# A minibinder against a bacterial CENP-V/GFA domain protein

A histidine on one of the target's strands sat in the middle of this site, with aromatic side chains from both binder helices gathered around it. The target was a bacterial CENP-V/GFA domain-containing protein, and the binder had 64 residues. All structures and outcomes here were predicted by computation, and none was measured.

Target sequence: MLAATCHCKAVHIEVDAPPAAFNACQCSICRRYGALWAYYRPDEVRIAGETEFYCWGDRTLEFHRCRQCGCVTHWAPTDRTETRMAVNGRLFDPADVATVPVRGSPGPA

Starting binder: GEAVYALSSEEVREIYGLLSEILKKRGVERSARNRLFFAYLRFVEKNGLKFNRESILKFLEALA

Backbone model:
Amino acid sequence: MLAATCHCKAVHIEVDAPPAAFNACQCSICRRYGALWAYYRPDEVRIAGETEFYCWGDRTLEFHRCRQCGCVTHWAPTDRTETRMAVNGRLFDPADVATVPVRGSPGPA
Amino acid sequence: GEAVYALSSEEVREIYGLLSEILKKRGVERSARNRLFFAYLRFVEKNGLKFNRESILKFLEALA
Repeated sequence: MLAATCHCKAVHIEVDAPPAAFNACQCSICRRYGALWAYYRPDEVRIAGETEFYCWGDRTLEFHRCRQCGCVTHWAPTDRTETRMAVNGRLFDPADVATVPVRGSPGPA
Repeated sequence: GEAVYALSSEEVREIYGLLSEILKKRGVERSARNRLFFAYLRFVEKNGLKFNRESILKFLEALA
């Protein structure tokens, strides 16, 4: 098991295992967050503490952040029957994820 | 992943702070302290305890 926190420690995340890779998604919102997504089934993730979220467009995804320090923590589908979510890998201790490769090169700005 | 514990964000920060300070004085590194926090949360739920200093000390005694 692997644990992550936001900066102020008000939100804690536990995952069953490190991901095979992080996705440095280059879509408009993800590049602005600078997030490194690790994908999981919801039953592989536990969260302690309160978040708030941003949701737009067709309103299929909620982008969650700590209510206090603003760290982007995870995204989750609005439809609770969906089998995929993502944790922001930047919240892990770097030593715990040192061997996890990053995919989805950002390319030229 | 859903919020699985009946704790506000302030309570999470406070309880983690108490546990972490004790563990830090015992030489436990940050990564291990974060993993032990979730072990503590499970211990409290499993034993029907409250999230406070008393249950932290009971958890730490159970680890010894």

Each variant was made from the working design, meaning the best one up to that point. Substitutions are always in the binder, and the residues they touch are the target's.

## The central histidine and the strand edge

Val12Asp and Phe37Leu were tried together. Val12, on the first helix, had rested against Ala10, Ala48 and Gly49, and Phe37, on the second, against the central His12. Predicted affinity afterwards stood far below that of the starting design. No reliable complex emerged, perhaps because a carboxylate was costly to bury among small nonpolar residues, though losing the ring may also have mattered.

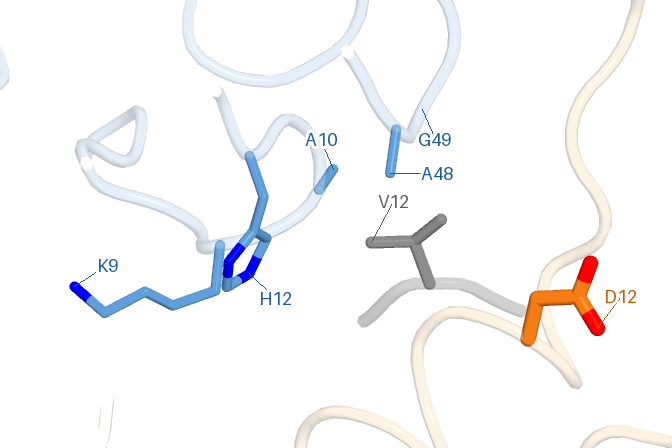
Val12Asp laid onto the earlier pose, with the old side chain gray, the new one orange and target residues including Ala10, Ala48 and Gly49 blue. The close-ups each come from a single predicted structure, whose polar contacts are dashed; the text counts only contacts that most of the models share.

Glu2Phe changed an N-terminal loop residue that had grazed Val45 and Ile47, while Tyr16Asp replaced a ring lying against Lys9 and His12. For predicted binding, the pair was beneficial, and it became the working design. Phe2 covered Pro42, Val45, Ile47 and Met85, and Asp16 kept both neighbours while hydrogen bonding to His12. Burying that hydrophobic patch was a plausible source of the gain.

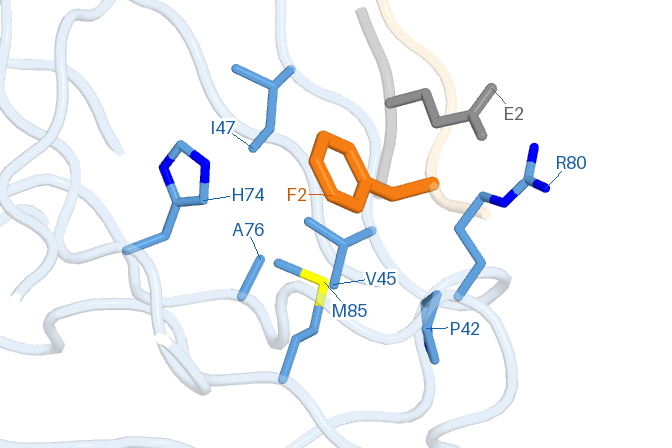
Glu2Phe beside target Pro42, Val45, Ile47 and Met85.

The next variant combined Phe2Glu, Val4Phe and Ser31Asp. Phe2 had covered the patch, Val4 had brushed Ile47, and Ser31 had leaned on Asp93. When these were made, modelled binding went down. Glu2 found no lasting partner, Phe4 only skimmed Arg46 and Ile47, and Asp31 sat near Asp96. Both the uncovered patch and repulsion between the aspartates probably contributed.

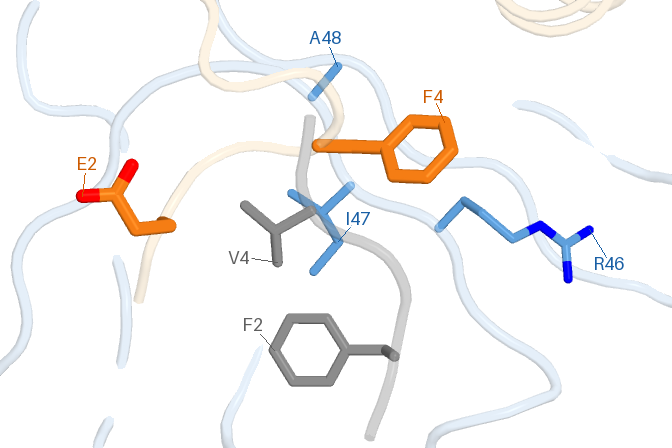
Phe2Glu and Val4Phe near target Arg46, Ile47 and Ala48, with the old binder laid onto the new pose.

Leu7Phe and Phe37Pro replaced a loop leucine loosely touching Gly49 and Glu50 and the ring on His12. Under these substitutions, the predicted interface became much weaker. Phe7 stayed peripheral and Pro37 still met His12. Binder Asn34 gained hydrogen bonds to Asp93 and Asp96, but binder Ser31 left Asp93 and binder Arg35 lost its salt bridge to Asp96, suggesting that proline had distorted the second helix.

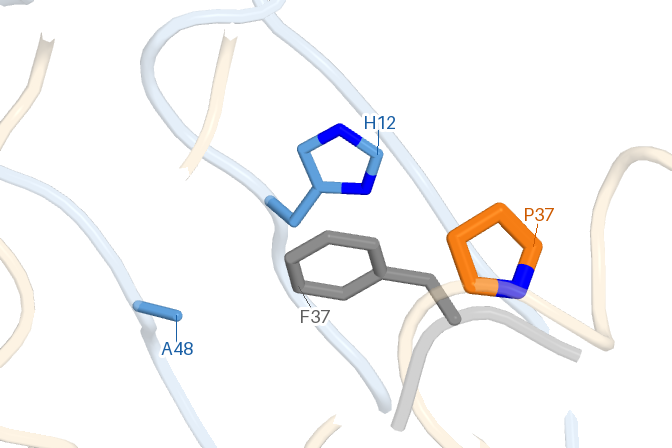
Phe37Pro beside target His12 and Ala48.

Phe2Pro altered the residue on the hydrophobic patch, and Arg13Gln a first-helix residue then touching Ala10. The prediction for this pair was that binding went up, and both were carried forward. Pro2 retained Val45, Ile47 and Met85, while Gln13 kept Ala10 and hydrogen bonded to Gln68 and the Cys8 backbone. A stiffer N-terminus or the added polar contacts may have helped, but their effects were not separated.

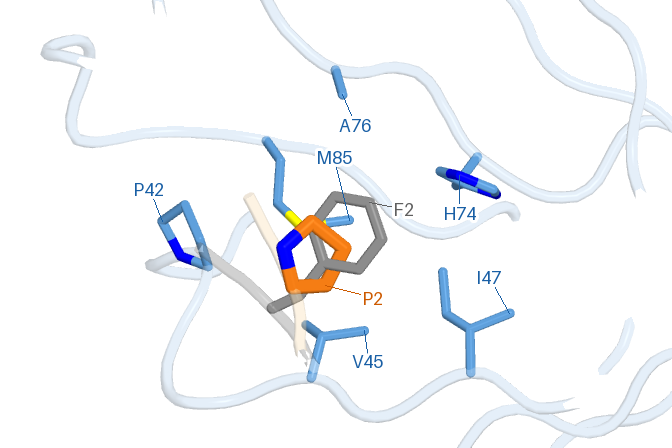
Phe2Pro among target Pro42, Val45, Ile47 and Met85.

## The two helices and their margins

Glu14Arg, Ala39Pro and Val44Ala changed helical residues that had no persistent contact with the target. Computed affinity afterwards stood above that of the working design, and all three were kept. Pro39 just reached the target's Glu14, while Arg14 and Ala44 stayed clear of the interface. The contacts did not explain this gain.

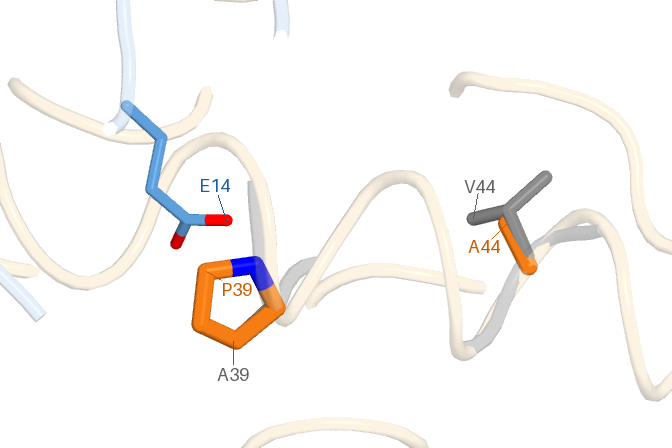
Ala39Pro and Val44Ala with the target's Glu14.

Asp16Tyr came with Arg30Ser. Asp16 had touched Lys9 and hydrogen bonded to His12, and Arg30 had formed a salt bridge with Asp93. As far as predicted binding went, the pair was about neutral, so the working design was unchanged. Tyr16 lay against both neighbours without the hydrogen bond, and Ser30 had no stable contact. Neither polar interaction seemed essential.

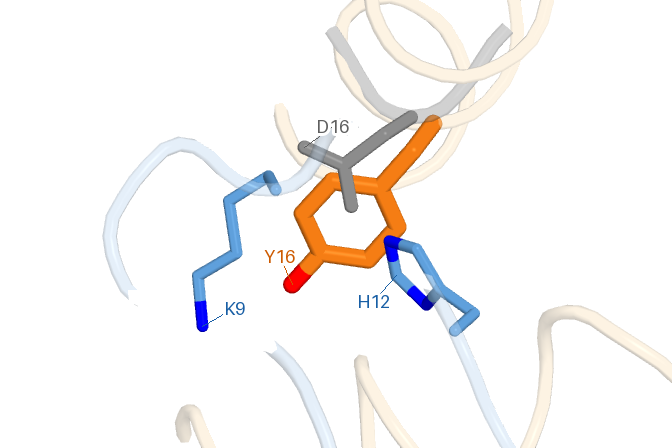
Asp16Tyr beside target Lys9 and His12.

Gln13Arg and Asp16Tyr restored two starting residues, replacing side chains hydrogen bonded to Cys8, Gln68 and His12. With both made, expected binding stayed about where it was, and neither was kept. Arg13 touched Ala10, and Tyr16 touched Lys9 and His12. Those hydrogen bonds may have been worth little, or were offset by a new one from binder Ser9 to the Glu50 backbone.

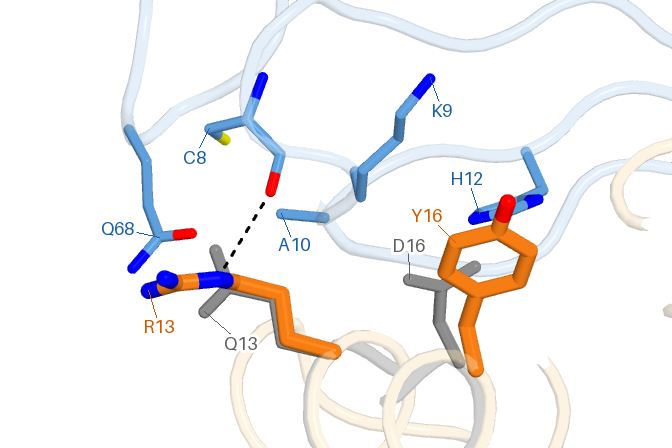
Gln13Arg and Asp16Tyr with target Cys8, Lys9, Ala10, His12 and Gln68.

Arg30Val, Phe37Tyr and Phe38Lys all fell on the second helix. Arg30 had paired with Asp93 and Phe37 had met His12, while Phe38 had spanned His12, Ile13, Glu14, Arg46, Ile47 and Ala48. Under this combination, the modelled interface became far weaker, with no dependable binding position. Lysine was probably a poor substitute for a flat ring lying across the strands, although the tyrosine hydroxyl could also have interfered.

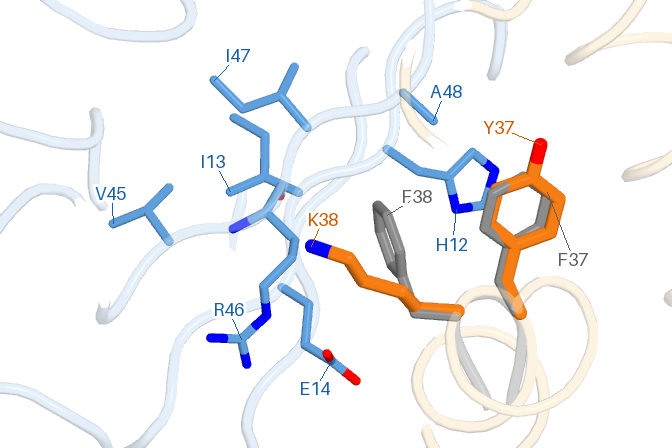
Phe38Lys and Phe37Tyr laid onto the earlier pose, near target His12, Glu14, Arg46 and Ala48.

Leu7His and Arg35Met replaced the leucine at the fringe of Gly49 and Glu50 and the arginine paired with Asp96. The forecast for this variant was that binding went down. His7 remained marginal, and Met35 settled against Met1, Leu2 and Ala3. That new packing apparently did not make up for the salt bridge.

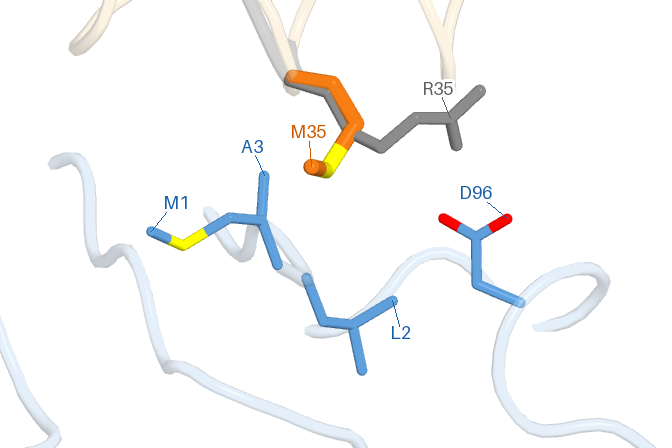
Arg35Met with target Met1, Leu2, Ala3 and Asp96.

Gln13Tyr was paired with Phe37Ser. Gln13 had contacted Cys8, Ala10 and Gln68, and Phe37 had rested on His12. Predicted affinity stood far below that of the working design, and the binder could not be placed with confidence. Serine was probably too small to replace the ring, and tyrosine may have crowded the target's loops.

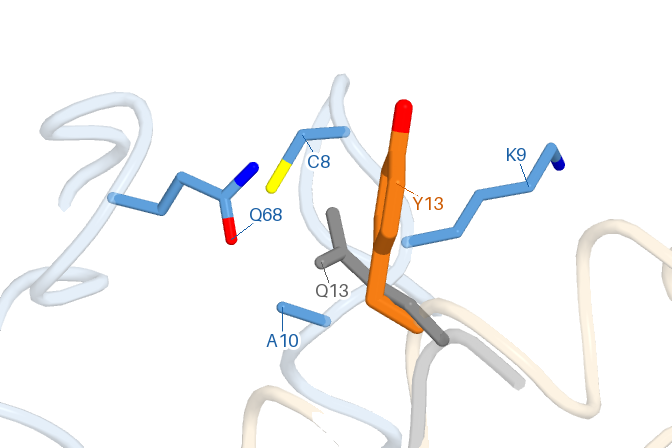
Gln13Tyr near target Cys8, Lys9, Ala10 and Gln68.

## The N-terminal loop and the strand face

Pro2Ala changed the residue on Val45, Ile47 and Met85, and Asn52Asp a loop residue with no regular target partner. For computed binding, the pair was roughly neutral and was not adopted. Ala2 still reached Val45 and Met85, and Asp52 stayed unengaged. A small nonpolar group appeared to be enough for the patch.

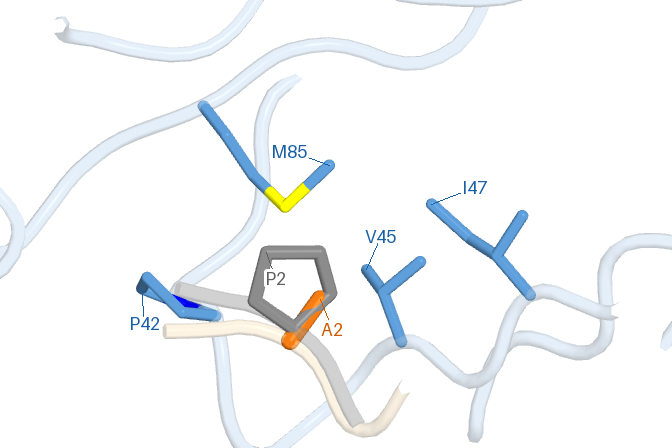
Pro2Ala beside target Pro42, Val45, Ile47 and Met85.

Arg35Leu, Phe37Thr and Phe38Glu replaced the partner of Asp96 and both rings around His12. When these were made, predicted binding went down sharply, and no convincing complex formed. Glutamate would have brought a negative charge near the target's Glu14 just as aromatic packing and a salt bridge were removed, so several causes were plausible.

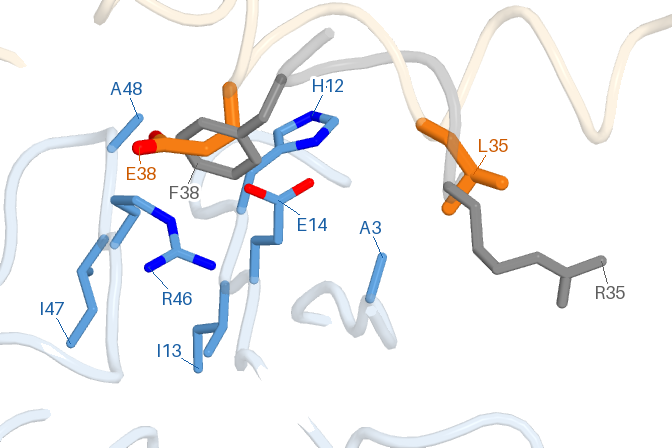
Phe38Glu and Arg35Leu with target Ala3, His12, Glu14 and Arg46.

Another variant carried Ala3Ile, Ser9Asn and Phe38Lys. The binder's Ala3 had paired backbone to backbone with Val45 and Ile47, Ser9 had touched Gln68 and bonded through its backbone to Glu50, and Phe38 had covered the strand face. Under these changes, the expected interface became much weaker, leaving the binder's position uncertain. Losing the broad Phe38 contact was a likely cause, though it was not isolated.

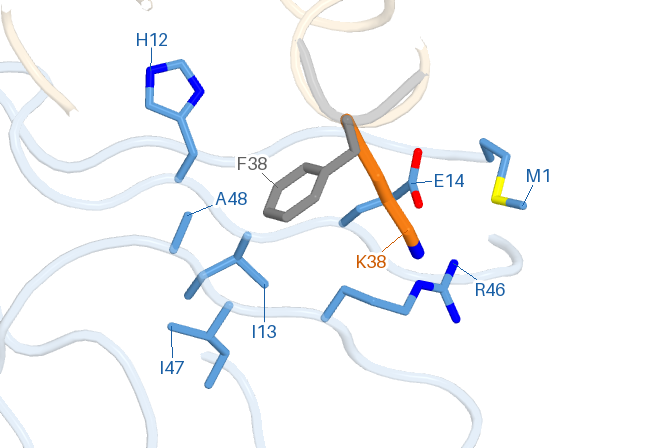
Phe38Lys laid onto the earlier pose, over target His12, Ile13, Glu14, Arg46 and Ala48.

Gly1Ile changed a terminal residue that had grazed Pro42, and Phe37Asp the ring against His12. The prediction here was a large fall in binding, with no trustworthy placement. Because Gly1 had made so little contact, the charged replacement for Phe37 was the likelier cause.

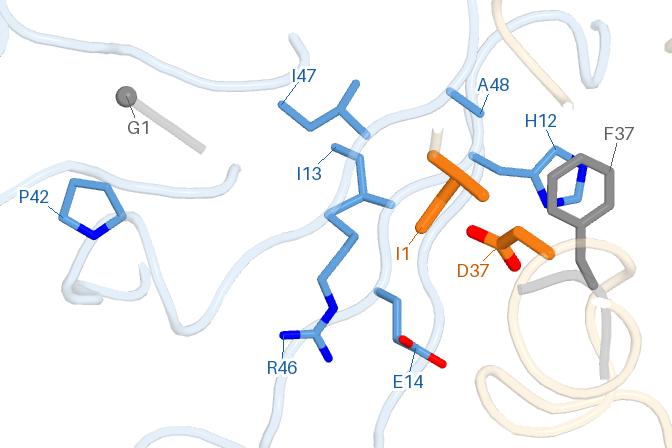
Phe37Asp and Gly1Ile laid onto the earlier pose, with target His12, Pro42 and Ala48.

Pro2Ala and Asp16Tyr were then combined, replacing the proline on the patch and the aspartate beside Lys9 and His12. Modelled affinity stood about level with that of the working design, which was retained. Ala2 met Val45 and Met85, Tyr16 met Lys9 and His12, and binder Val12 lost touch with Gly49. Both positions seemed tolerant of changes that preserved some packing.

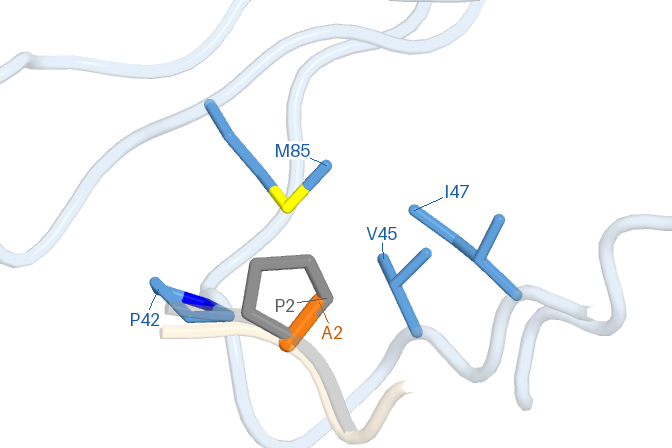
Pro2Ala with target Pro42, Val45, Ile47 and Met85.

## The start of the first helix

Leu7Ser, Ser9Trp and Ser31Arg came together. Leu7 had brushed Gly49 and Glu50, Ser9 had engaged Glu50 and Gln68, and Ser31 had touched Asp93 and hydrogen bonded to Asp96. For predicted binding, the set was detrimental. Ser7 grazed Glu50, Trp9 lay against Ala10, Arg67 and Gln68 without the Glu50 bond, and Arg31 formed salt bridges with both aspartates. Binder Gln13 lost its bond to Gln68 and binder Tyr5 its packing against Ala48, so disturbance from the bulky tryptophan may have outweighed the new charge pairs.

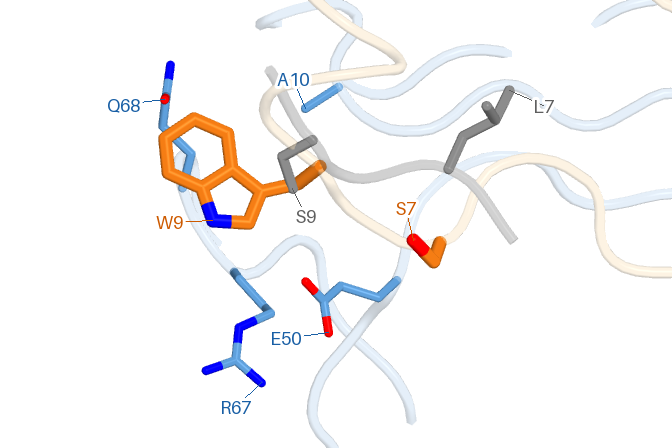
Ser9Trp and Leu7Ser near target Ala10, Glu50, Arg67 and Gln68.

Glu10Arg replaced an acid close to the similarly charged Glu50, and Val12Trp the valine on Ala10, Ala48 and Gly49. Under this pair, the computed interface became far weaker. Arg10 found no lasting partner. Trp12 kept the valine's neighbours, but binder Pro2 left Val45 and Met85, and binder Ala3 lost its backbone bond to Val45. The large ring probably wedged the binder outward and loosened its N-terminal loop.

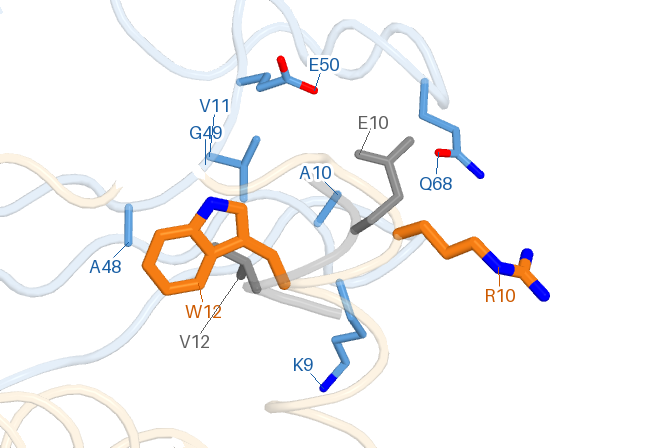
Val12Trp and Glu10Arg near target Ala10, Ala48, Gly49 and Glu50.

## The interface as a whole

The best design was the one completed by Glu14Arg, Ala39Pro and Val44Ala. It also carried Tyr16Asp, Arg13Gln and proline in place of Glu2. It was predicted to bind far better than the start, with a confidently modelled interface.

Final binder: GPAVYALSSEEVQRIDGLLSEILKKRGVERSARNRLFFPYLRFAEKNGLKFNRESILKFLEALA

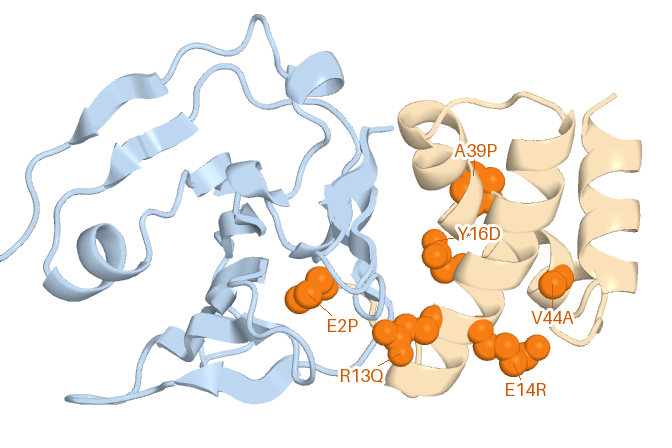
The final complex, with the target pale blue, the binder pale orange and side chains that differ from the start as orange spheres.

The predictions favored a nonpolar centre, with binder Phe38 across the target's strands, Phe37 against His12, and a compact Val12 over Ala10, Ala48 and Gly49. Every variant that changed one of these fared far worse, although always alongside other substitutions. They also favored backbone pairing of binder Ala3 and Tyr5 along the target's Val45 to Ile47 strand, with a nonpolar residue at binder position 2, where proline and alanine served about equally.

Around that centre, the favored design had small serines at binder positions 9 and 31, and Arg35 opposite the target's Asp96. There was more freedom at binder positions 13 (glutamine or arginine), 16 (aspartate or tyrosine) and 30 (arginine or serine). The predictions argued against replacing either central phenylalanine, putting charge or bulk at position 12, enlarging position 9, or placing acids at positions 2 and 31.